User: The target is the bacterial UPF0235 protein B7Y04_06115, and the binder is an antibody Fv.

Target sequence: MPEWYRQNGNCITLTLHVQPGAKKTAVAGLHGEALKIRLAAPPVEGRANEALLRFIADTFKVPLRNVELKQGEQSRHKRVEIHGSQFNPDSLLD

Starting VH and VL: VH: QITLKESGPTLVKPTQTLTLTCTFSGNSVSISVVSFSWIRQPPGKALEWLASIDLNDKKYYNPSLKSRLTVTKDTSKNQVVLTMTNMDPVDTATYYCARLTFSNRQYWGQGTLVTVSS VL: DIQMTQSPSSLSTSVGDRVTITCRASQDIDDDLAWYQQKPGKAPKLLIYDATFLQSGVASRFSGSGSGTDFTFTISSLQPEDVATYFCQQRDDSSVTFGQGTKLEIK

A model of the two together, with the target as the first chain:
């Protein structure tokens, strides 16, 4: 029941707070009810979003095509859907 | 839950090298995937960051002290080790090991006072 | 490297008073700022993270505001147990910087 993700069947939905321009891509805890992610990508709209989706795909062990940005193309607050992952999201904050 | 505990000498002579060990214990979390920081606090003064080691063993040092500092992980012992060379009385402080990587969840050891004097 | 300037360095006030402490960063740090409480002989305790969010288990009289370079920490109504040193902390990817601290006492 964490606020930053929801799972409905084969779909995991993440609520994210994303900070581009970092030296290293990593999960950085929470930002309120969102999962905080620092991205090693320039704060240029298309590049940051592309880097985020690749990081999520790698982390959740799915092909990039299974990761979809649903909200927040031009915002630090984003919603991302992941299809077909068996990864446990709780482990990201261990 | 995560527990951090500092250990090492409490008295060091000037010019000697200080070695401090932070022992990590946690539920299912391996030390190899956890980032750590060393911080010190002289009596009555501000906290000063010394060094960090991240989950990929990349090391970061306070630029003003970096020539004197080395931080390493020993995964077989669940330990993070700080070495600081050429100790001086101004280095007298409580030394903390901490996990500060998550904005909303931070763990501190209880600290160990190190006194540098003849 | 980022410098954090905290003011005041000490503050003496009465139970029930509103307390305000400020931190200024030498460059834009967005909202990567935490506020801590530290009592003598103890490790710091996290109160506020990412400038504005109250840490779980922390009393609601504590709050934080600001972004960029100017940050404010507030105790809405001072309690006796709030006597402590308070400080801000900035965290980059690779480094950590602390404010000098504010010693808070009751008259």

What is the site like?

Advisor: It includes a target strand running from Val27 to His31, the chain's end at Leu93 and Asp94, and a polar, basic region with Gln19, Lys23, Lys24, Lys36, Arg38 and Arg76. Numbering is sequential along each chain, not by an antibody scheme. All structures and outcomes here are computed predictions, untested by experiment.

User: Would VH Phe102→Met with VL Asp30→His be expected to mature affinity?

Advisor: No, predicted affinity falls sharply, so the starting design remains the current lead. VH Phe102, in CDR-H3, rests against target Val27, Ala28, Gly29 and Leu93, while VL Asp30, in CDR-L1, forms a salt bridge with target Arg76. The variant cannot be placed reliably on the target, and neither swap can be blamed alone.

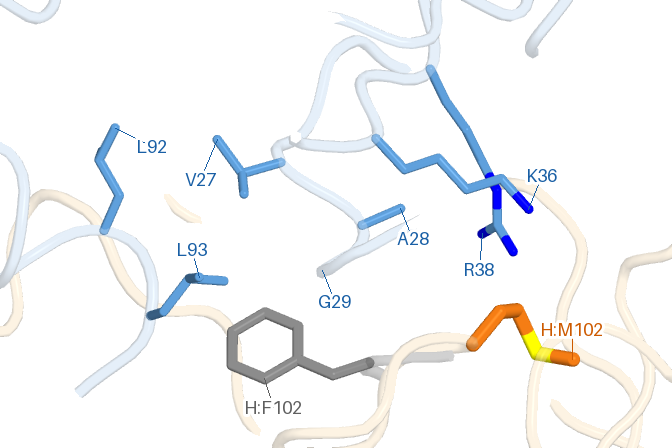
VH Phe102→Met near target Val27, Ala28, Gly29 and Leu93, with the old side chain gray, the new one orange and target residues blue. Only one of the repeated predictions is pictured each time, with dashes for its possible hydrogen bonds; the text goes by what most predictions agree on, which may be fewer bonds.

User: Does VL Asp32→Asn do anything to modelled binding?

Advisor: Yes, it is predicted to strengthen it, and this variant becomes the current lead. The CDR-L1 aspartate forms salt bridges with target Lys36 and Arg38 and a hydrogen bond to Gln19. Asparagine hydrogen-bonds to target Gln19 and Lys36, and VL Tyr49 gains a bond to the target Gly32 backbone. A neutral amide apparently fits better here, despite the positive charges nearby.

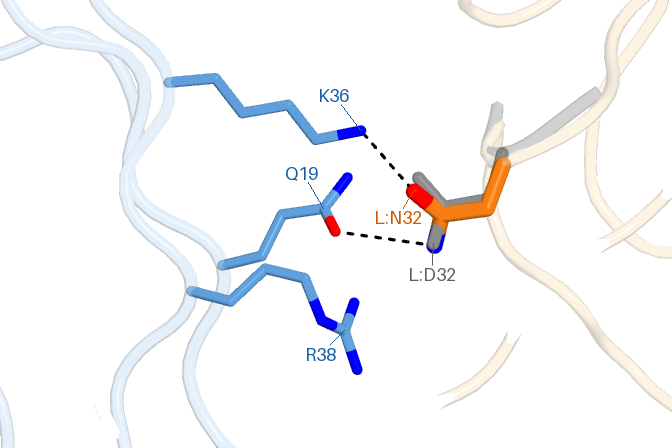
VL Asp32→Asn with target Gln19, Lys36 and Arg38.

User: Summarise the predicted effect of VH Thr101→Gln with VL Asp30→Leu.

Advisor: Enhanced binding is predicted, and both swaps carry forward. VH position 101, in CDR-H3, only grazes target Ala28 with either residue. VL Leu30 gives up the salt bridge to target Arg76 and lies against target Gln19. That packing may be worth more than an exposed ion pair, though neither swap is tested alone.

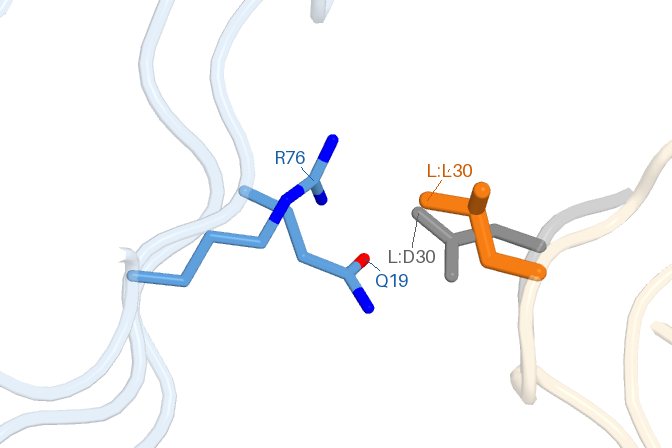
VL Asp30→Leu with target Gln19 and Arg76.

User: With VH Asn56→Gln and VH Lys58→Asp, is predicted binding better or worse than the current lead's?

Advisor: It is predicted to bind better, and becomes the current lead. Neither original CDR-H2 residue holds a steady contact, but VH Gln56 now hydrogen-bonds to target Lys24 and VH Asp58 forms a salt bridge with it. Together with VH Asp54, they plausibly give that lysine a complementary, negatively charged setting.

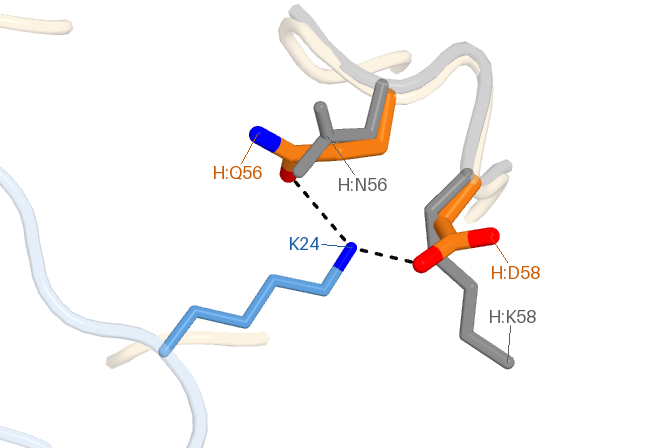
VH Asn56→Gln and VH Lys58→Asp with target Lys24.

User: Is VL Arg91→Asn tolerated without loss of predicted affinity?

Advisor: Yes, predicted affinity is about unchanged, and the current lead stays. VL Arg91, in CDR-L3, makes a backbone hydrogen bond with target Arg38 but brings like charges close. Asparagine keeps the bond without the charge. VL Asp93 loses its salt bridge to target Arg38 and bonds to the Lys24 backbone, while VL Ser94 settles against target Lys23. These changes may cancel out.

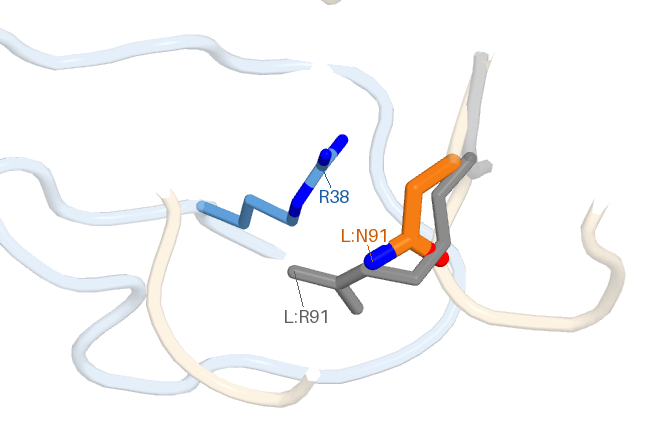
VL Arg91→Asn with target Arg38.

User: Would VH Asn104→Phe with VL Arg91→Glu be expected to mature affinity?

Advisor: No, the pair erodes predicted affinity. In CDR-H3, phenylalanine touches target Gly29, Leu30 and Leu93 but lacks asparagine's hydrogen bond to the Leu30 backbone. VL Glu91 keeps the backbone bond with target Arg38 without forming a salt bridge. VL Asp93 loses its bridge to that arginine, and VL Tyr49 its bond to target Gly32. Extra packing seems not to repay these polar losses.

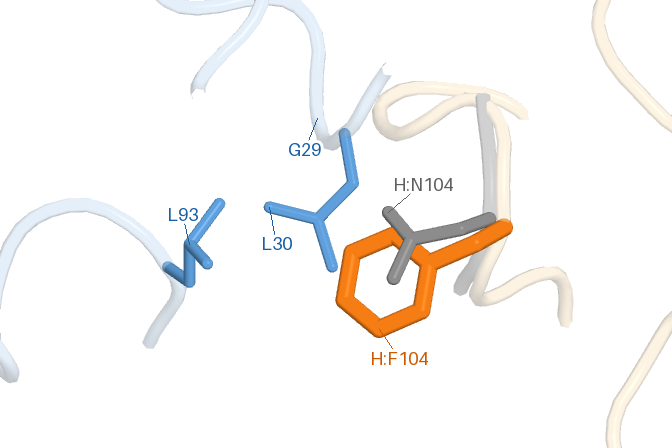
VH Asn104→Phe with target Gly29, Leu30 and Leu93.

User: Does VL Phe53→Trp with VL Arg91→Thr change modelled binding at all?

Advisor: Yes, modelled binding weakens. Tryptophan, in CDR-L2, still covers target His31 and Gly32 and adds a hydrogen bond to His31, but threonine loses the backbone bond with target Arg38. VH Ser103 also trades its bond to the target Leu30 backbone for one to Lys36. Which swap is responsible remains unclear.

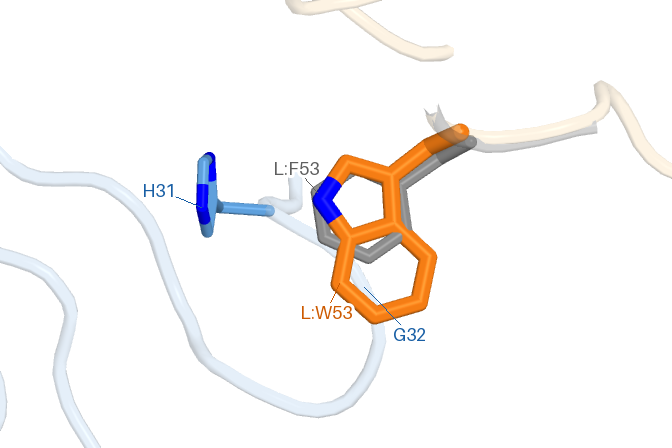
VL Phe53→Trp with target His31 and Gly32.

User: Summarise the predicted consequence of VH Phe102→Val with VL Tyr49→Val.

Advisor: Greatly reduced binding is predicted, with no dependable bound arrangement. In the current lead, the framework residue VL Tyr49 leans on target Leu30 and bonds to the Gly32 backbone. Two short valines probably cannot span the surface that it and VH Phe102 cover.

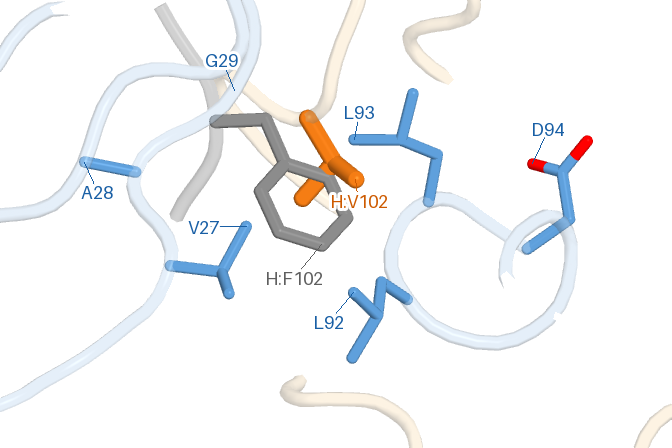
VH Phe102→Val with target Val27, Ala28, Gly29 and Leu93.

User: After VH Asp54→Ile, is predicted binding better or worse than the current lead's?

Advisor: Neither: it is predicted to bind about the same, and the swap is not kept. This CDR-H2 position loses its salt bridge to target Lys24, and the hydrogen bonds from VH Gln56 and VL Tyr49 also go. The contacts do not explain the small cost, though VH Asp58 may be partner enough for the lysine.

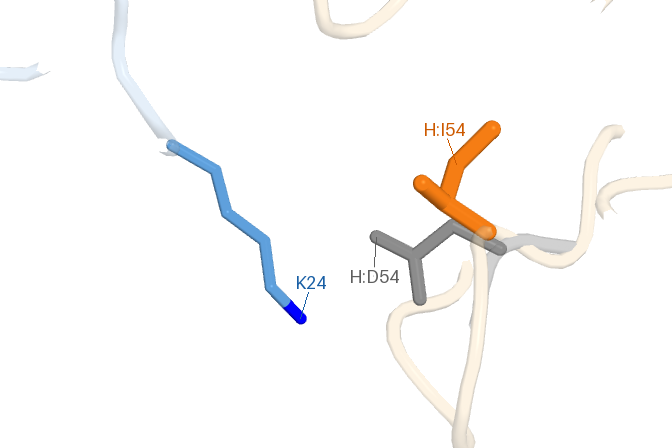
VH Asp54→Ile with target Lys24.

User: Is VH Phe102→Trp with VL Tyr49→Leu tolerated?

Advisor: No, much of the predicted affinity is lost, and no reliable complex emerges. Tryptophan may be too bulky for phenylalanine's place by target Val27 and Leu93, and leucine lacks tyrosine's hydroxyl for bonding to target Gly32. Either or both could matter.

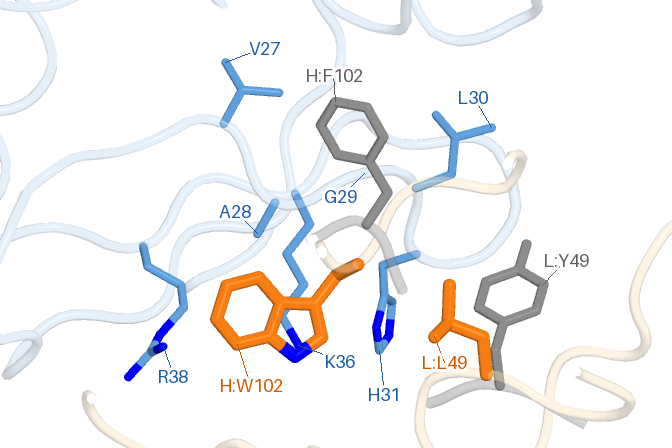
VH Phe102→Trp and VL Tyr49→Leu with target Val27 through His31.

User: Would VH Asp58→Tyr with VH Phe102→Val be expected to mature affinity?

Advisor: No, predicted affinity drops steeply. Tyrosine replaces the salt bridge to target Lys24 with packing, and valine scarcely reaches target Ala28, Gly29 and Leu93. VL Asp31 gains contacts with target His31 and Lys36, while VL Tyr49 loses its hydrogen bond and VL Asp50 its packing against target His31. Losing both charge pairing and ring packing probably outweighs the gains.

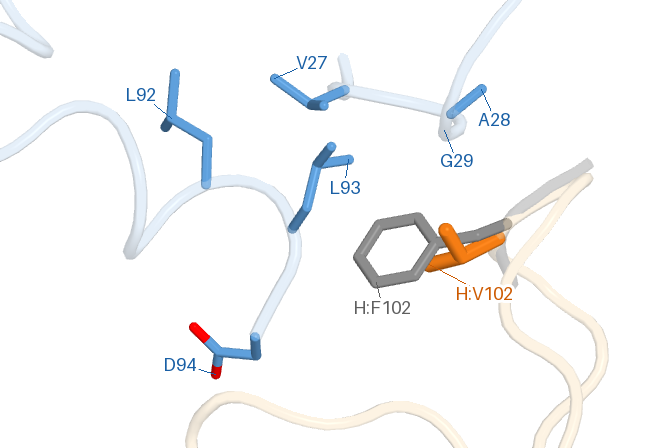
VH Phe102→Val with target Ala28, Gly29 and Leu93.

User: Does VL Asp50→Leu with VL Arg91→Gln do anything to modelled binding?

Advisor: Yes, it weakens modelled binding greatly, leaving the Fv's placement uncertain. VL Asp50, in CDR-L2, hydrogen-bonds to target His31 and forms a salt bridge with Lys36, and leucine's side chain can do neither. That loss is the likelier cause, since VL position 91 accepts asparagine, but the swaps are not separated.

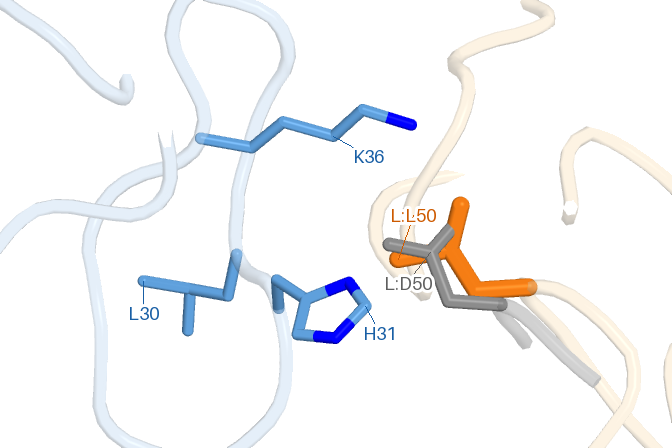
VL Asp50→Leu with target Leu30, His31 and Lys36.

User: Summarise the predicted effect of VH Ser103→Pro with VL Asn32→Asp.

Advisor: Predicted binding is much reduced. VH Ser103, in CDR-H3, pairs backbone to backbone with target Ala28 and also bonds to the Leu30 backbone. Proline, which has no backbone NH, only brushes target Ala28. VL Asp32 restores salt bridges to target Lys36 and Arg38 but undoes an earlier favorable swap. VL Tyr49 loses its hydrogen bond and VL Asp93 its salt bridge. Both swaps probably contribute.

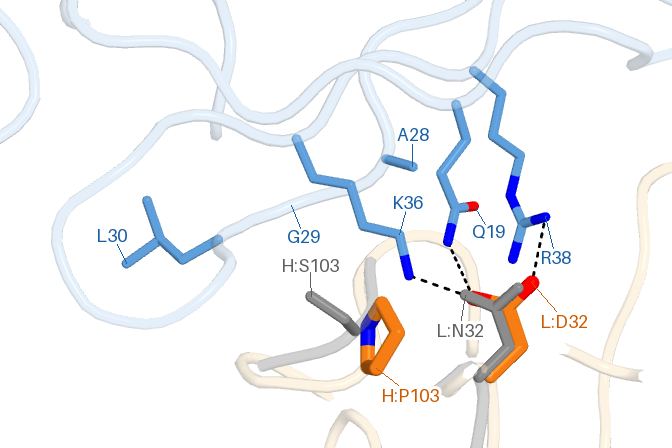
VL Asn32→Asp and VH Ser103→Pro with target Gln19, Ala28, Leu30, Lys36 and Arg38.

User: With VH Arg99→Met and VH Asn104→Tyr, is predicted binding better or worse than the current lead's?

Advisor: It is predicted to bind far worse. Methionine drops arginine's hydrogen bond to the target Asp94 backbone, although VH Gln101 picks one up. Tyrosine keeps the bond to target Leu30 and also touches Gly29. However, VH Ser103 loses its backbone pairing with target Ala28, VH Phe102 leaves target Val27, and VH Val29 leaves target Asp94, suggesting that CDR-H3 shifts.

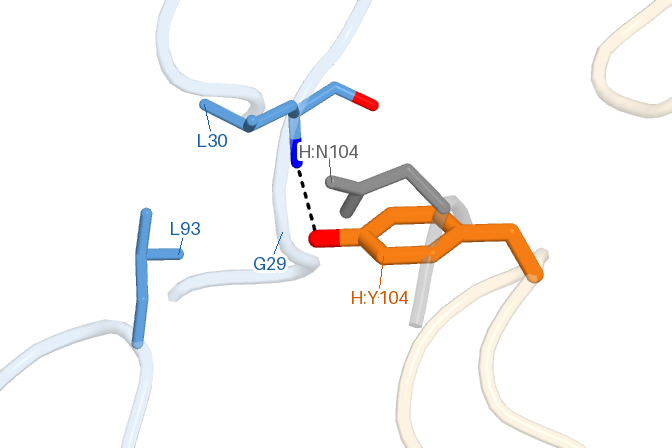
VH Asn104→Tyr with target Gly29, Leu30 and Leu93.

User: Is VL Arg91→Ile tolerated?

Advisor: Yes, predicted affinity is about level, so the current lead stays. Isoleucine makes no lasting target contact, and VL Tyr49 loses its bond to target Gly32. Relief from repulsion with target Arg38 may offset losing the backbone bond there.

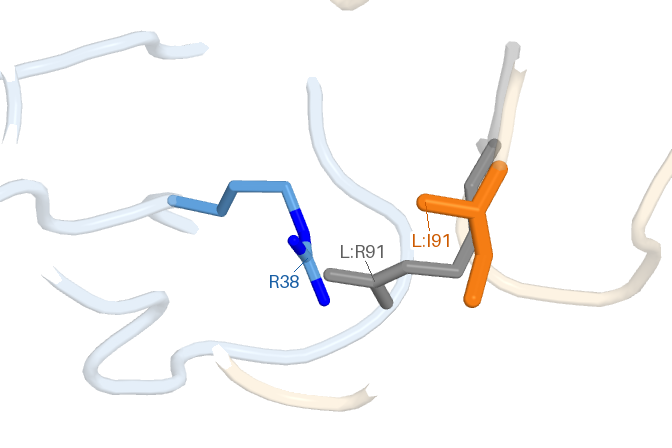
VL Arg91→Ile with target Arg38.

User: Would VL Asn32→His with VL Phe53→Gln be expected to mature affinity?

Advisor: No, it erodes predicted affinity severely. Histidine keeps the hydrogen bond to target Gln19 but not Lys36, and glutamine lies against target His31 but no longer Gly32. VH Ser103 again switches from target Leu30 to Lys36. The pair seems to loosen the fit along the strand.

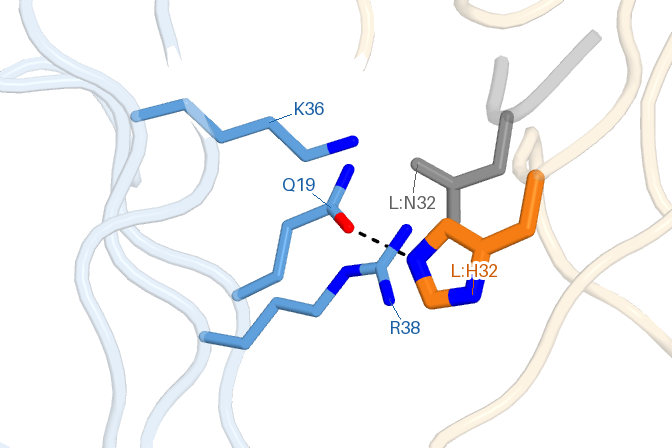
VL Asn32→His with target Gln19, Lys36 and Arg38.

User: Does VH Tyr60→Leu with VL Ser94→Asp affect modelled binding?

Advisor: Not really: the pair is predicted to be neutral and is not kept. VH position 60, in CDR-H2, loses a glancing contact with target Lys24. VL position 94, in CDR-L3, goes from grazing target Lys23 to forming a salt bridge with it, which may add little if water competes for the charges.

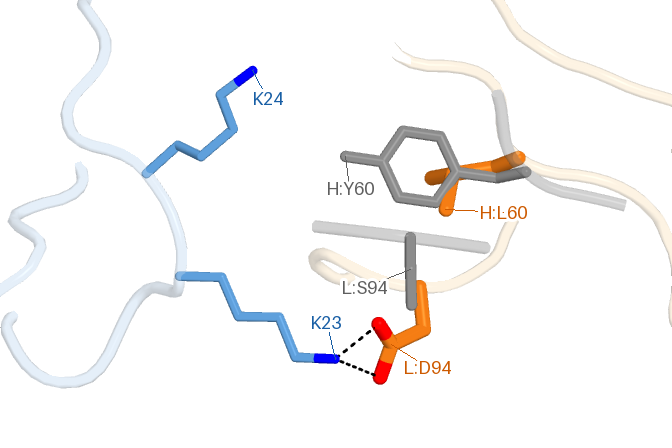
VL Ser94→Asp and VH Tyr60→Leu with target Lys23 and Lys24.

User: Which variant ranks best overall?

Advisor: The one carrying VH Asn56→Gln, Lys58→Asp and Thr101→Gln with VL Asp30→Leu and Asp32→Asn. It is predicted to bind far better than the start, with a confidently modelled interface.

Its sequence: VH: QITLKESGPTLVKPTQTLTLTCTFSGNSVSISVVSFSWIRQPPGKALEWLASIDLQDDKYYNPSLKSRLTVTKDTSKNQVVLTMTNMDPVDTATYYCARLQFSNRQYWGQGTLVTVSS VL: DIQMTQSPSSLSTSVGDRVTITCRASQDILDNLAWYQQKPGKAPKLLIYDATFLQSGVASRFSGSGSGTDFTFTISSLQPEDVATYFCQQRDDSSVTFGQGTKLEIK

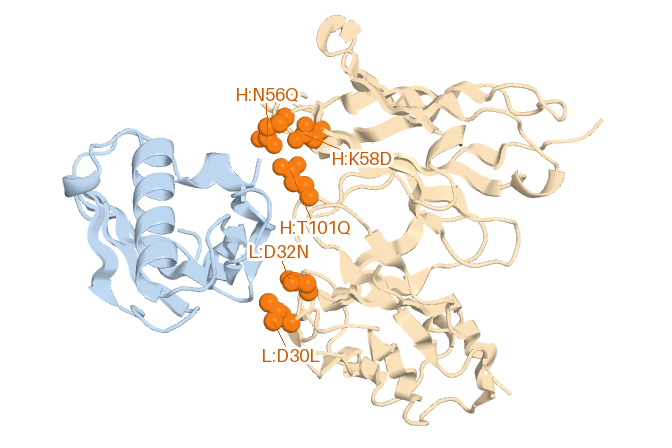
The whole final complex, with the target pale blue, the binder pale orange and side chains that differ from the start as orange spheres.

User: What does this target want from a binder?

Advisor: The predictions favor a CDR-H3 fitted closely to the target strand and chain end, with VH Phe102 for packing and VH Arg99, Ser103 and Asn104 for hydrogen bonds to the target backbone. They also favor aromatic VL Tyr49 and Phe53 around target Leu30 to Gly32, and acidic VL Asp50 beside target His31 and Lys36. This evidence comes from paired swaps, so each position's share is inferred.

The clearest single preference is asparagine over aspartate at VL position 32. Leucine at VL position 30 is favored together with VH Gln101, as are VH Gln56 and Asp58 together around target Lys24. VH positions 54 and 60 and VL positions 91 and 94 show some latitude.

The predictions argue against resizing VH Phe102, putting proline at VH position 103 or aromatic rings at 104, and making VL positions 49 or 50 aliphatic. Although the site is basic, an extra salt bridge does not reliably improve predicted binding.